# Reading the surface of heat-shock protein 15, swap by swap

The surface of heat-shock protein 15 covered here combines a loop near the N-terminus, the side of a sheet and a short helix. It mixes greasy side chains with hydrogen-bonding groups, and an 89-residue minibinder lays two helices across it.

Target sequence: MNYKISTEPGARLRIDKWLWAARFFKTRSLATDAVEKGRVRIGGATVKPAKDVRVGDLVEIEIERIVWQIQVLGVCDVRGPASVAQTLYAETEEGRQKRQQENERRKTYREPAAELHGRPTKRDRRVIDKFSREG

Starting binder: SQQEQEEAEQIEADELQHAVMLDLMGNVRRKIRKYGRRLRENPGDSPQFRRDLRNFQWYRRLLAPFEAAFRTFLAEVRETRAEWARRRQ

The predicted pose of the binder on its target:
Amino acid sequence: MNYKISTEPGARLRIDKWLWAARFFKTRSLATDAVEKGRVRIGGATVKPAKDVRVGDLVEIEIERIVWQIQVLGVCDVRGPASVAQTLYAETEEGRQKRQQENERRKTYREPAAELHGRPTKRDRRVIDKFSREG
Amino acid sequence: SQQEQEEAEQIEADELQHAVMLDLMGNVRRKIRKYGRRLRENPGDSPQFRRDLRNFQWYRRLLAPFEAAFRTFLAEVRETRAEWARRRQ
């Protein structure tokens, strides 16, 4: 498959298609539904499914009560394998820290004596991948 | 074995991601060099100079998050390989 990934300043794609191509959602319909339900924000604002996302945009995606904040690194209108899809974005440091703080809150009941972990874990990144793979 | 087949598939996927990331960063670096040269060769304040400056700054700002993503990817590959080594015990 040819993966035409653009990093140019003018590159854009409607957000629901980009989410599907980046494998945040298994199908176009699931991506559209998530955007319509207000689970996706661009630049802090909820958007319509046809709103364009652009390289450099900050996107927040709520999946199973976990919010992922990512920066768009590339635009591609083809859904390739997960290894290609992961090149289209990067989690921001702020987003990772917020997500880790929320995970620690949820874990405090099972680790009464545990030391704090700095946790950008690949399991957390794989949650997004597994979510998009379920089909 | 099934485990060996799964590991081989993951290696192939890692190699693909590695190649794509290097290609994208290479493209960004080439753009930085291109616009850097254009700015040096035509240093006046003109509409073209301003466009070239914006493009130069754009690609420079984009490279840092790409490089950070690449470092994270390499760390994840290393951790996965370490996990496999532990499982062989």

Nothing here was tested at the bench: the structures and all changes in binding come from a model. Each design is compared with the reference, the best design so far, which is initially the starting binder. Swaps always refer to the binder.

## A13P/E76Y

Ala13, in the binder's first helix, grazes the target's Ser83, while Glu76, in the second, has no steady partner. The design comes out far behind in the prediction, with no reliable pose. Proline tends to break helices and is the likelier cause, though the pairing leaves that open.

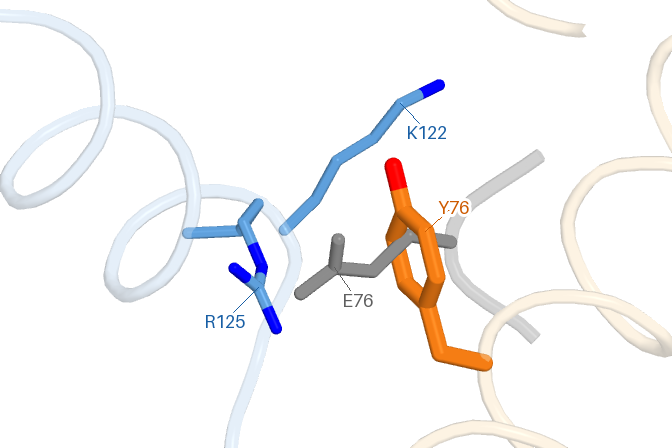
E76Y near the target's Lys122 and Arg125, with the old side chain gray, the new one orange and target residues blue. Each close-up shows one of several predicted models, with close polar atoms joined by dashes; the text follows the consensus of the predictions, so the two can differ.

## Q17E/T80K

Gln17 rests on the target's Ser83 and hydrogen-bonds to its Gln86; Thr80 only brushes its Lys122. The predicted loss is large, and the model cannot place the binder with confidence. Glutamate lacks glutamine's hydrogen-bond donor, and the added lysine might repel Lys122, so either could contribute.

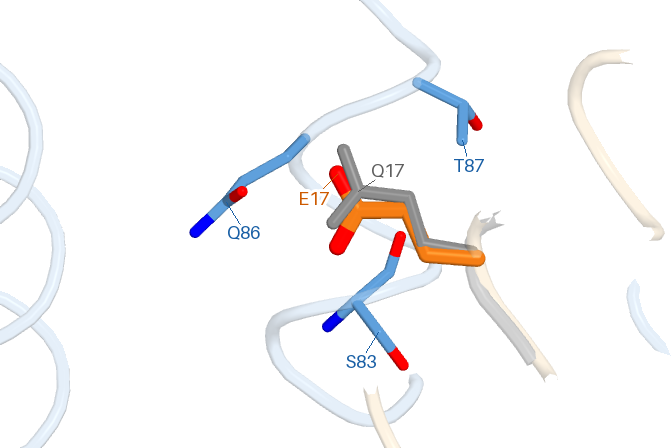
Q17E, overlaid on the reference pose, with the target's Ser83, Gln86 and Thr87.

## P65E

Pro65, in the second helix, sits against the target's Gln71 and Leu73. This single swap is predicted to be very harmful, leaving no convincing pose. A charged side chain is probably a poor substitute for a compact nonpolar ring beside leucine.

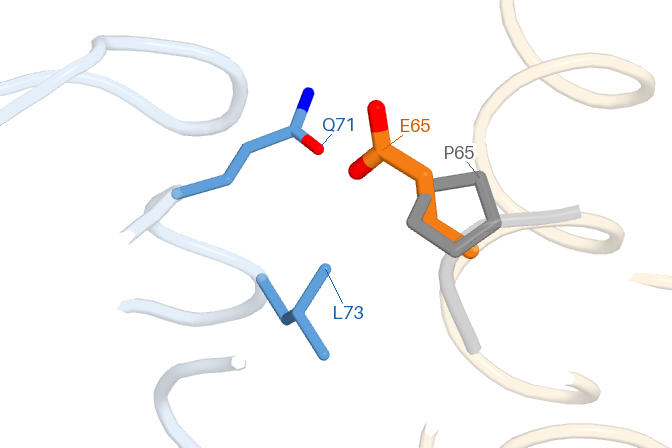
P65E, overlaid on the reference pose, with the target's Gln71 and Leu73.

## P65R/E76D

The same proline becomes arginine, and the unpartnered Glu76 is shortened. Predicted affinity is much lower. The binder adopts a different pose, with Arg65 hydrogen-bonding to the target's Gln71 and Asp76 against its Arg126. Both charges have now fared badly at 65, suggesting that the proline's shape matters.

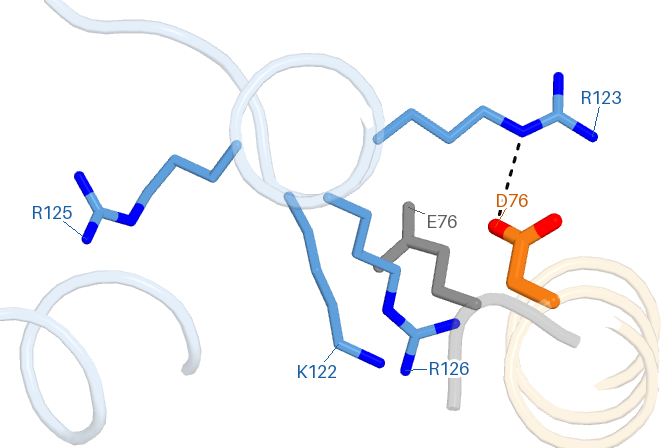
E76D with the target's Lys122, Arg123, Arg125 and Arg126.

## M21L/K31L

In the first helix, Met21 lies on the target's Thr87 and Lys31 forms a salt bridge with its Glu8. The result is a large predicted loss. Leu21 still reaches Thr87, but Leu31 has no steady contact, and the binder's Tyr59 also loses its hydrogen bond to Glu8. Depriving that carboxylate of both partners is the likelier explanation.

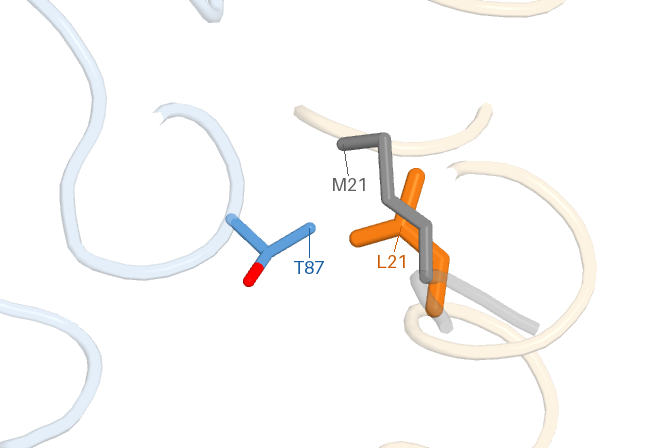
M21L beside the target's Thr87.

## L16V/L24E

Both leucines belong to the first helix, with Leu16 on the target's Val84 and Leu24 on its Ile5. This pair falls far behind in the prediction, and no dependable pose emerges. Valine may be too short, while glutamate brings charge to a greasy contact.

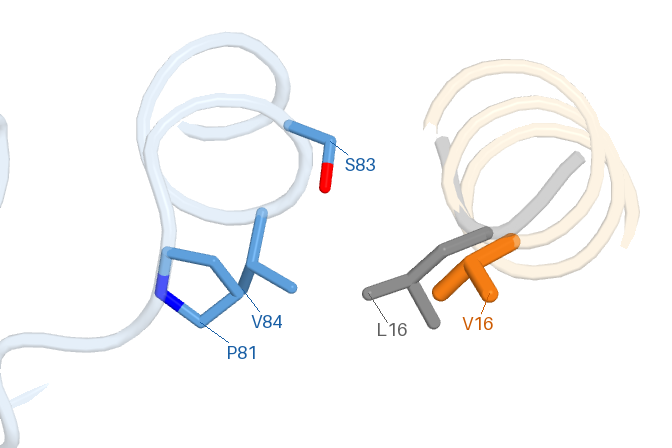
L16V, overlaid on the reference pose, with the target's Pro81, Ser83 and Val84.

## W58I/E79Y

Trp58, in the second helix, hydrogen-bonds to the backbone of the target's Thr7 and lies against its Glu8, Pro9 and Val55. Glu79 has no steady contact. Predicted affinity is lower. Ile58 only skims Pro9 and Val55, and Tyr79 finds no partner. The binder's Tyr59 picks up a bond to the Thr7 backbone, but that apparently cannot make up for losing the ring.

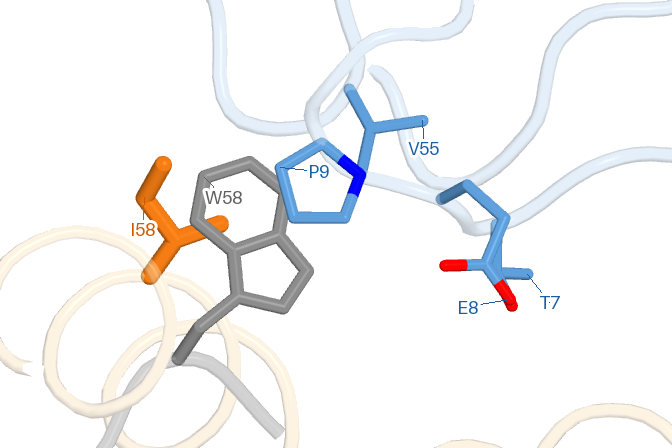
W58I with the target's Thr7, Glu8, Pro9 and Val55.

## A13V/L62V

Ala13 lightly touches the target's Ser83, and Leu62, in the second helix, covers its Thr7 and Val55. The swaps are predicted to be very harmful, and the binder's position becomes uncertain. Valine favors helices less than either original residue and shortens the reach at 62, though neither swap is isolated.

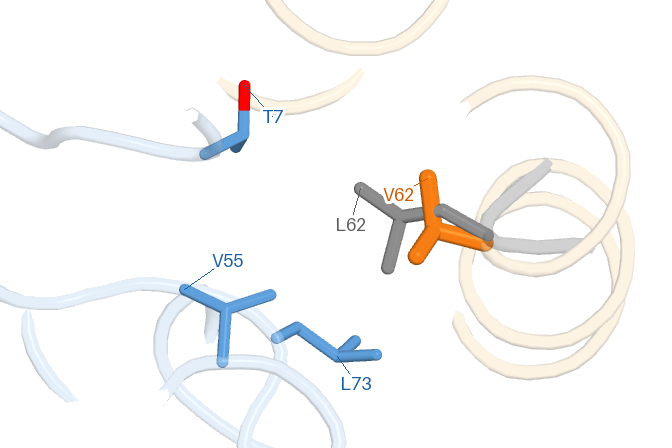
L62V, overlaid on the reference pose, with the target's Thr7, Val55 and Leu73.

## L16S

Leu16, the partner of the target's Val84, now changes alone. Predicted affinity drops sharply. Ser16 merely grazes the target's Ser83, and the Val84 contact is gone. Together with the earlier valine design, this suggests that the spot needs a nonpolar side chain with leucine's reach.

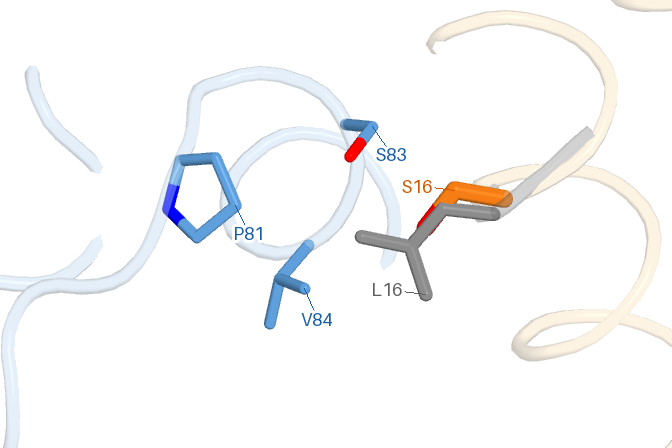
L16S with the target's Pro81, Ser83 and Val84.

## Q10M

Gln10, early in the first helix, makes no steady contact with the target. Even so, the design comes out far behind in the prediction. The pose shifts, and Met10 brushes the target's Arg125 and Arg126. The binder gains some contacts but loses those of Gln17 with Ser83, Met21 with Thr87 and Leu24 with Ile5. The contacts do not reveal what drives the shift.

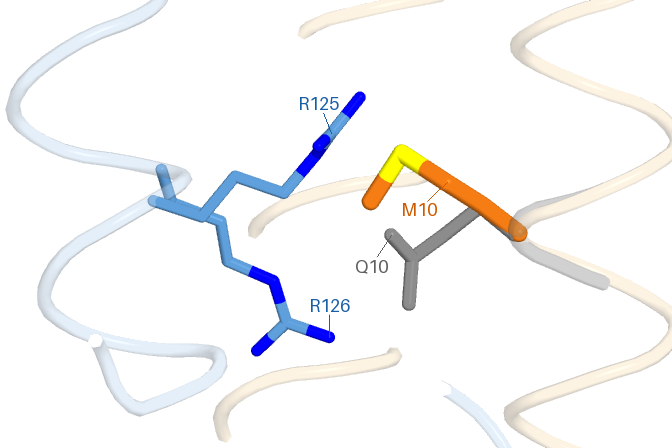
Q10M near the target's Arg125 and Arg126, with the old binder overlaid on the new pose.

## L62W/E79W

Tryptophan replaces both Leu62, which sits on the target's Thr7 and Val55, and the unengaged Glu79. A large predicted loss follows, without a trustworthy pose. Such a bulky ring may not fit at 62, although the second swap could share the blame.

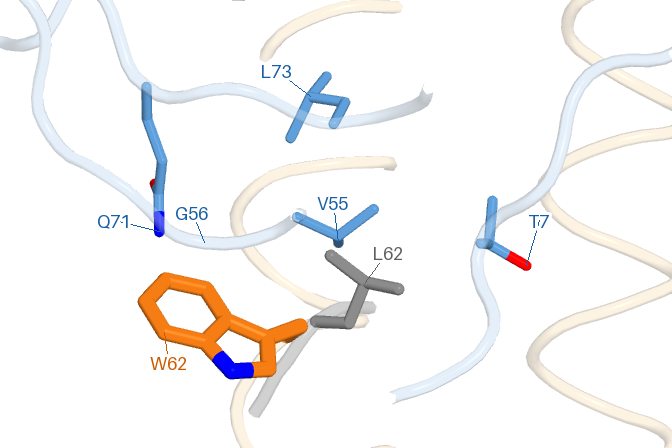
L62W, overlaid on the reference pose, with target residues including Thr7, Val55 and Leu73.

## Q17E/L24K

Gln17 touches the target's Ser83 and Gln86, and Leu24 its Ile5. Predicted affinity is again much lower, with no settled pose. Both swaps put charge into uncharged contacts, a plausible cause, but neither position has been changed alone.

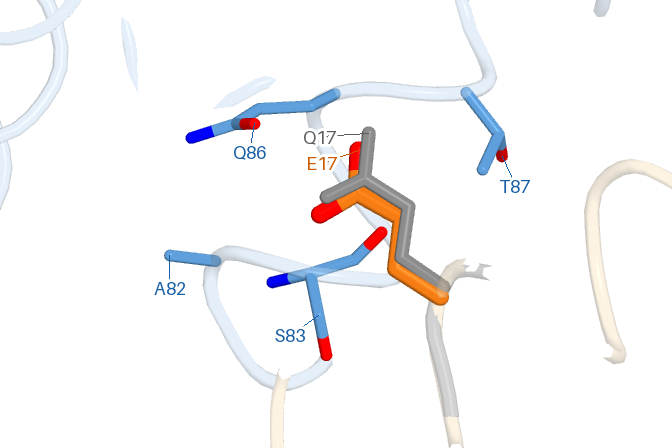
Q17E, overlaid on the reference pose, with the target's Ala82, Ser83, Gln86 and Thr87.

## M21Y/E76M

Met21 rests on the target's Thr87, while Glu76 has no lasting contact. This design comes out ahead in the prediction and becomes the reference. Tyr21 keeps the Thr87 contact, and Met76 stays unengaged. Elsewhere, the backbone of the binder's Ala13 hydrogen-bonds to the target's Ser83, Leu16 also meets Ser83, and Leu62 reaches the target's Leu73. The broad ring may seat the first helix more snugly.

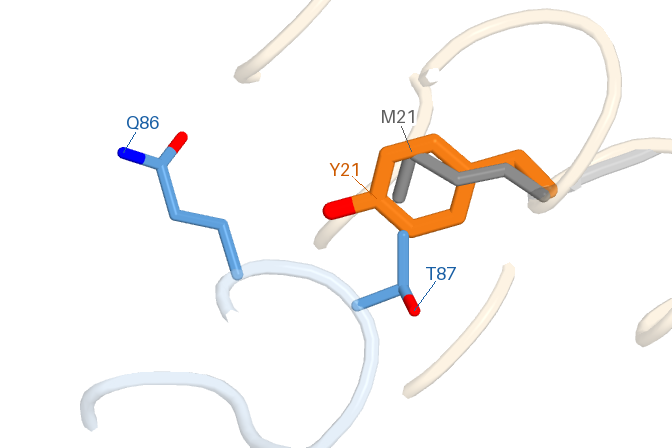
M21Y with the target's Gln86 and Thr87.

## D14R/L62F

Asp14, in the first helix, has no steady partner; Leu62 now touches the target's Thr7, Val55 and Leu73. The pair brings a predicted loss. Arg14 finds no partner, and Phe62 keeps Val55 and Leu73 but gives up Thr7. The binder's Trp58 loses its hydrogen bond, and the two new Ser83 contacts disappear. The larger ring may push the binder slightly out of place.

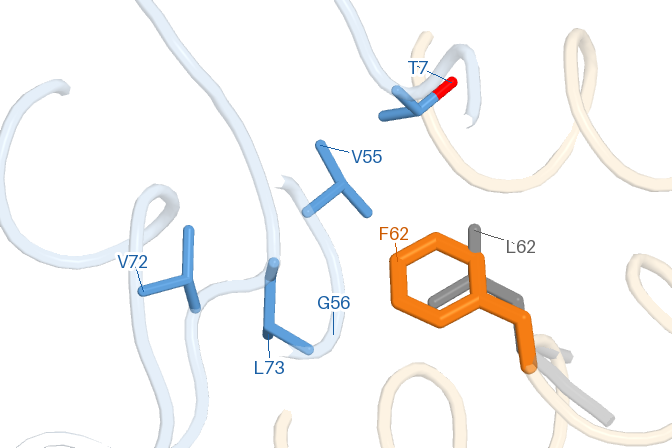
L62F with target residues including Thr7, Val55 and Leu73, the old binder overlaid on the new pose.

## M76E

Met76, which has no steady target contact, reverts to glutamate. The swap is predicted to be harmless, with no real gain either. Glu76 is also unengaged, though the binder's Leu62 lets go of the target's Leu73. Since only Tyr21 separates this design from the start, the earlier predicted gain points to M21Y. The reference keeps Met76.

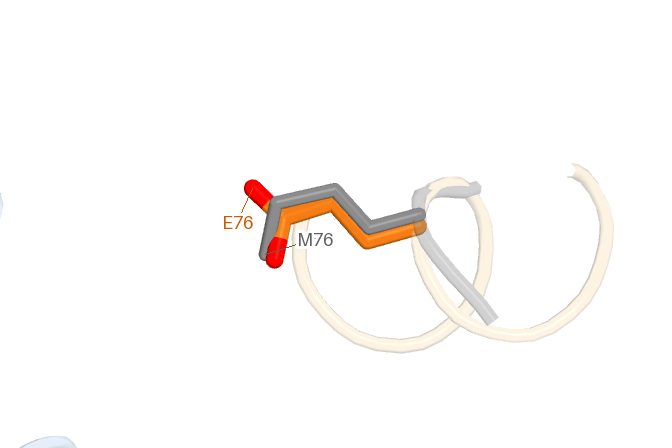
M76E, with no target residue near enough to draw.

## N55L/L62I

The binder's Asn55, in the second helix, grazes the target's Pro9, while Leu62 spans its Thr7, Val55 and Leu73. Predicted affinity is about level, and the reference stays. Leu55 settles on Pro9 as the binder's Tyr59 leaves it, and Ile62 holds only the target's Val55. Gains and losses may cancel, or isoleucine may simply be close enough in size.

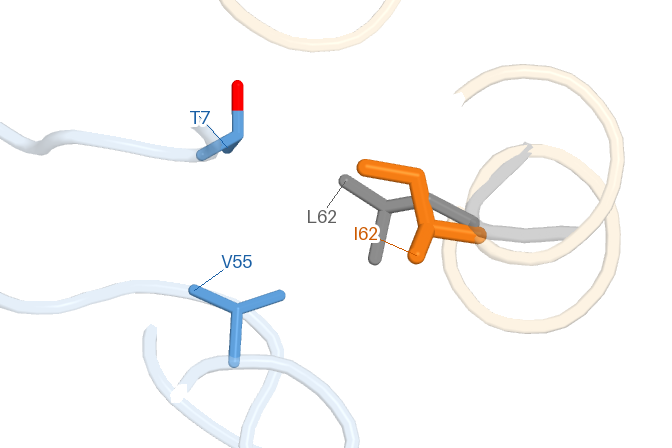
L62I with the target's Thr7 and Val55, the old binder overlaid on the new pose.

## W58H

Trp58 bonds to the backbone of the target's Thr7 and leans on its Glu8, Pro9 and Val55. The swap yields a predicted gain and is carried forward. His58 preserves all those contacts, and the binder's Val28 now reaches Thr7, although Ala13 and Leu16 release the target's Ser83. Unlike isoleucine, histidine retains a flat ring with an NH donor, and its smaller size may let the loop nestle closer.

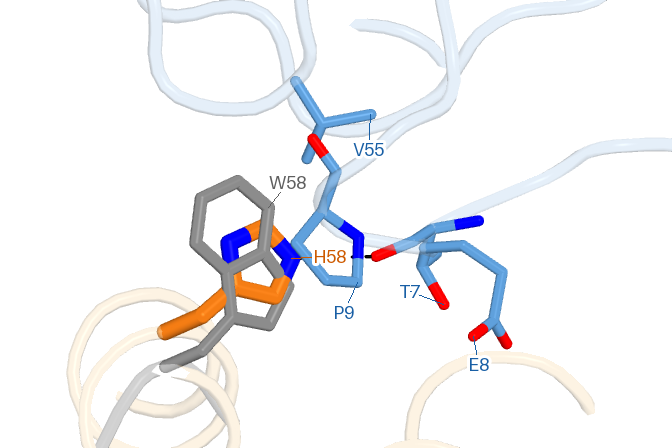
W58H with the target's Thr7, Glu8, Pro9 and Val55.

## What this target wants

The best design is M21Y/W58H/E76M, which comes out far ahead of the start in the prediction and has a confidently modelled interface.

Final binder: SQQEQEEAEQIEADELQHAVYLDLMGNVRRKIRKYGRRLRENPGDSPQFRRDLRNFQHYRRLLAPFEAAFRTFLAMVRETRAEWARRRQ

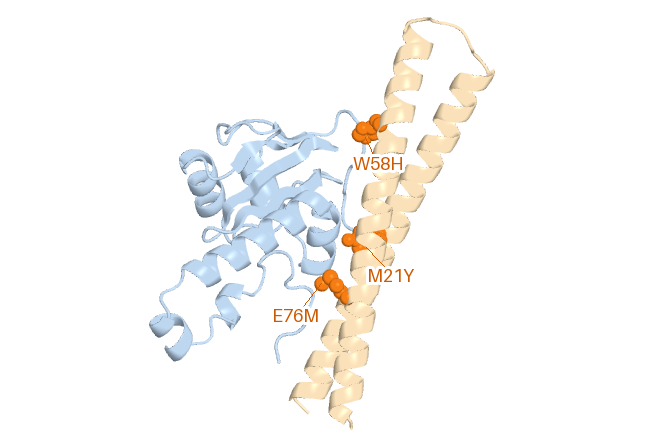
The final complex, with the target pale blue, the binder pale orange and the changed side chains as orange spheres.

Along the first helix, the predictions favor leucines at 16 and 24 for the target's Val84 and Ile5, glutamine at 17 for its Ser83 and Gln86, and tyrosine at 21 beside Val20 for its Thr87. The binder's Lys31 and Tyr59 both engage the target's Glu8.

Along the second, they favor a small hydrogen-bonding ring at 58 for the Thr7 backbone, a leucine-sized aliphatic side chain at 62 for the target's Val55, and proline at 65 for its Gln71. The binder's Phe66 covers Thr7 and Leu73. Position 76 accepts methionine or glutamate.

The clearest things to avoid are serine at 16, glutamate at 65 and methionine at 10, each predicted to be very harmful alone. Paired swaps also argue, less firmly, against proline at 13, charge at 17 or 24, losing the lysine at 31, isoleucine at 58, and valine or aromatic rings at 62.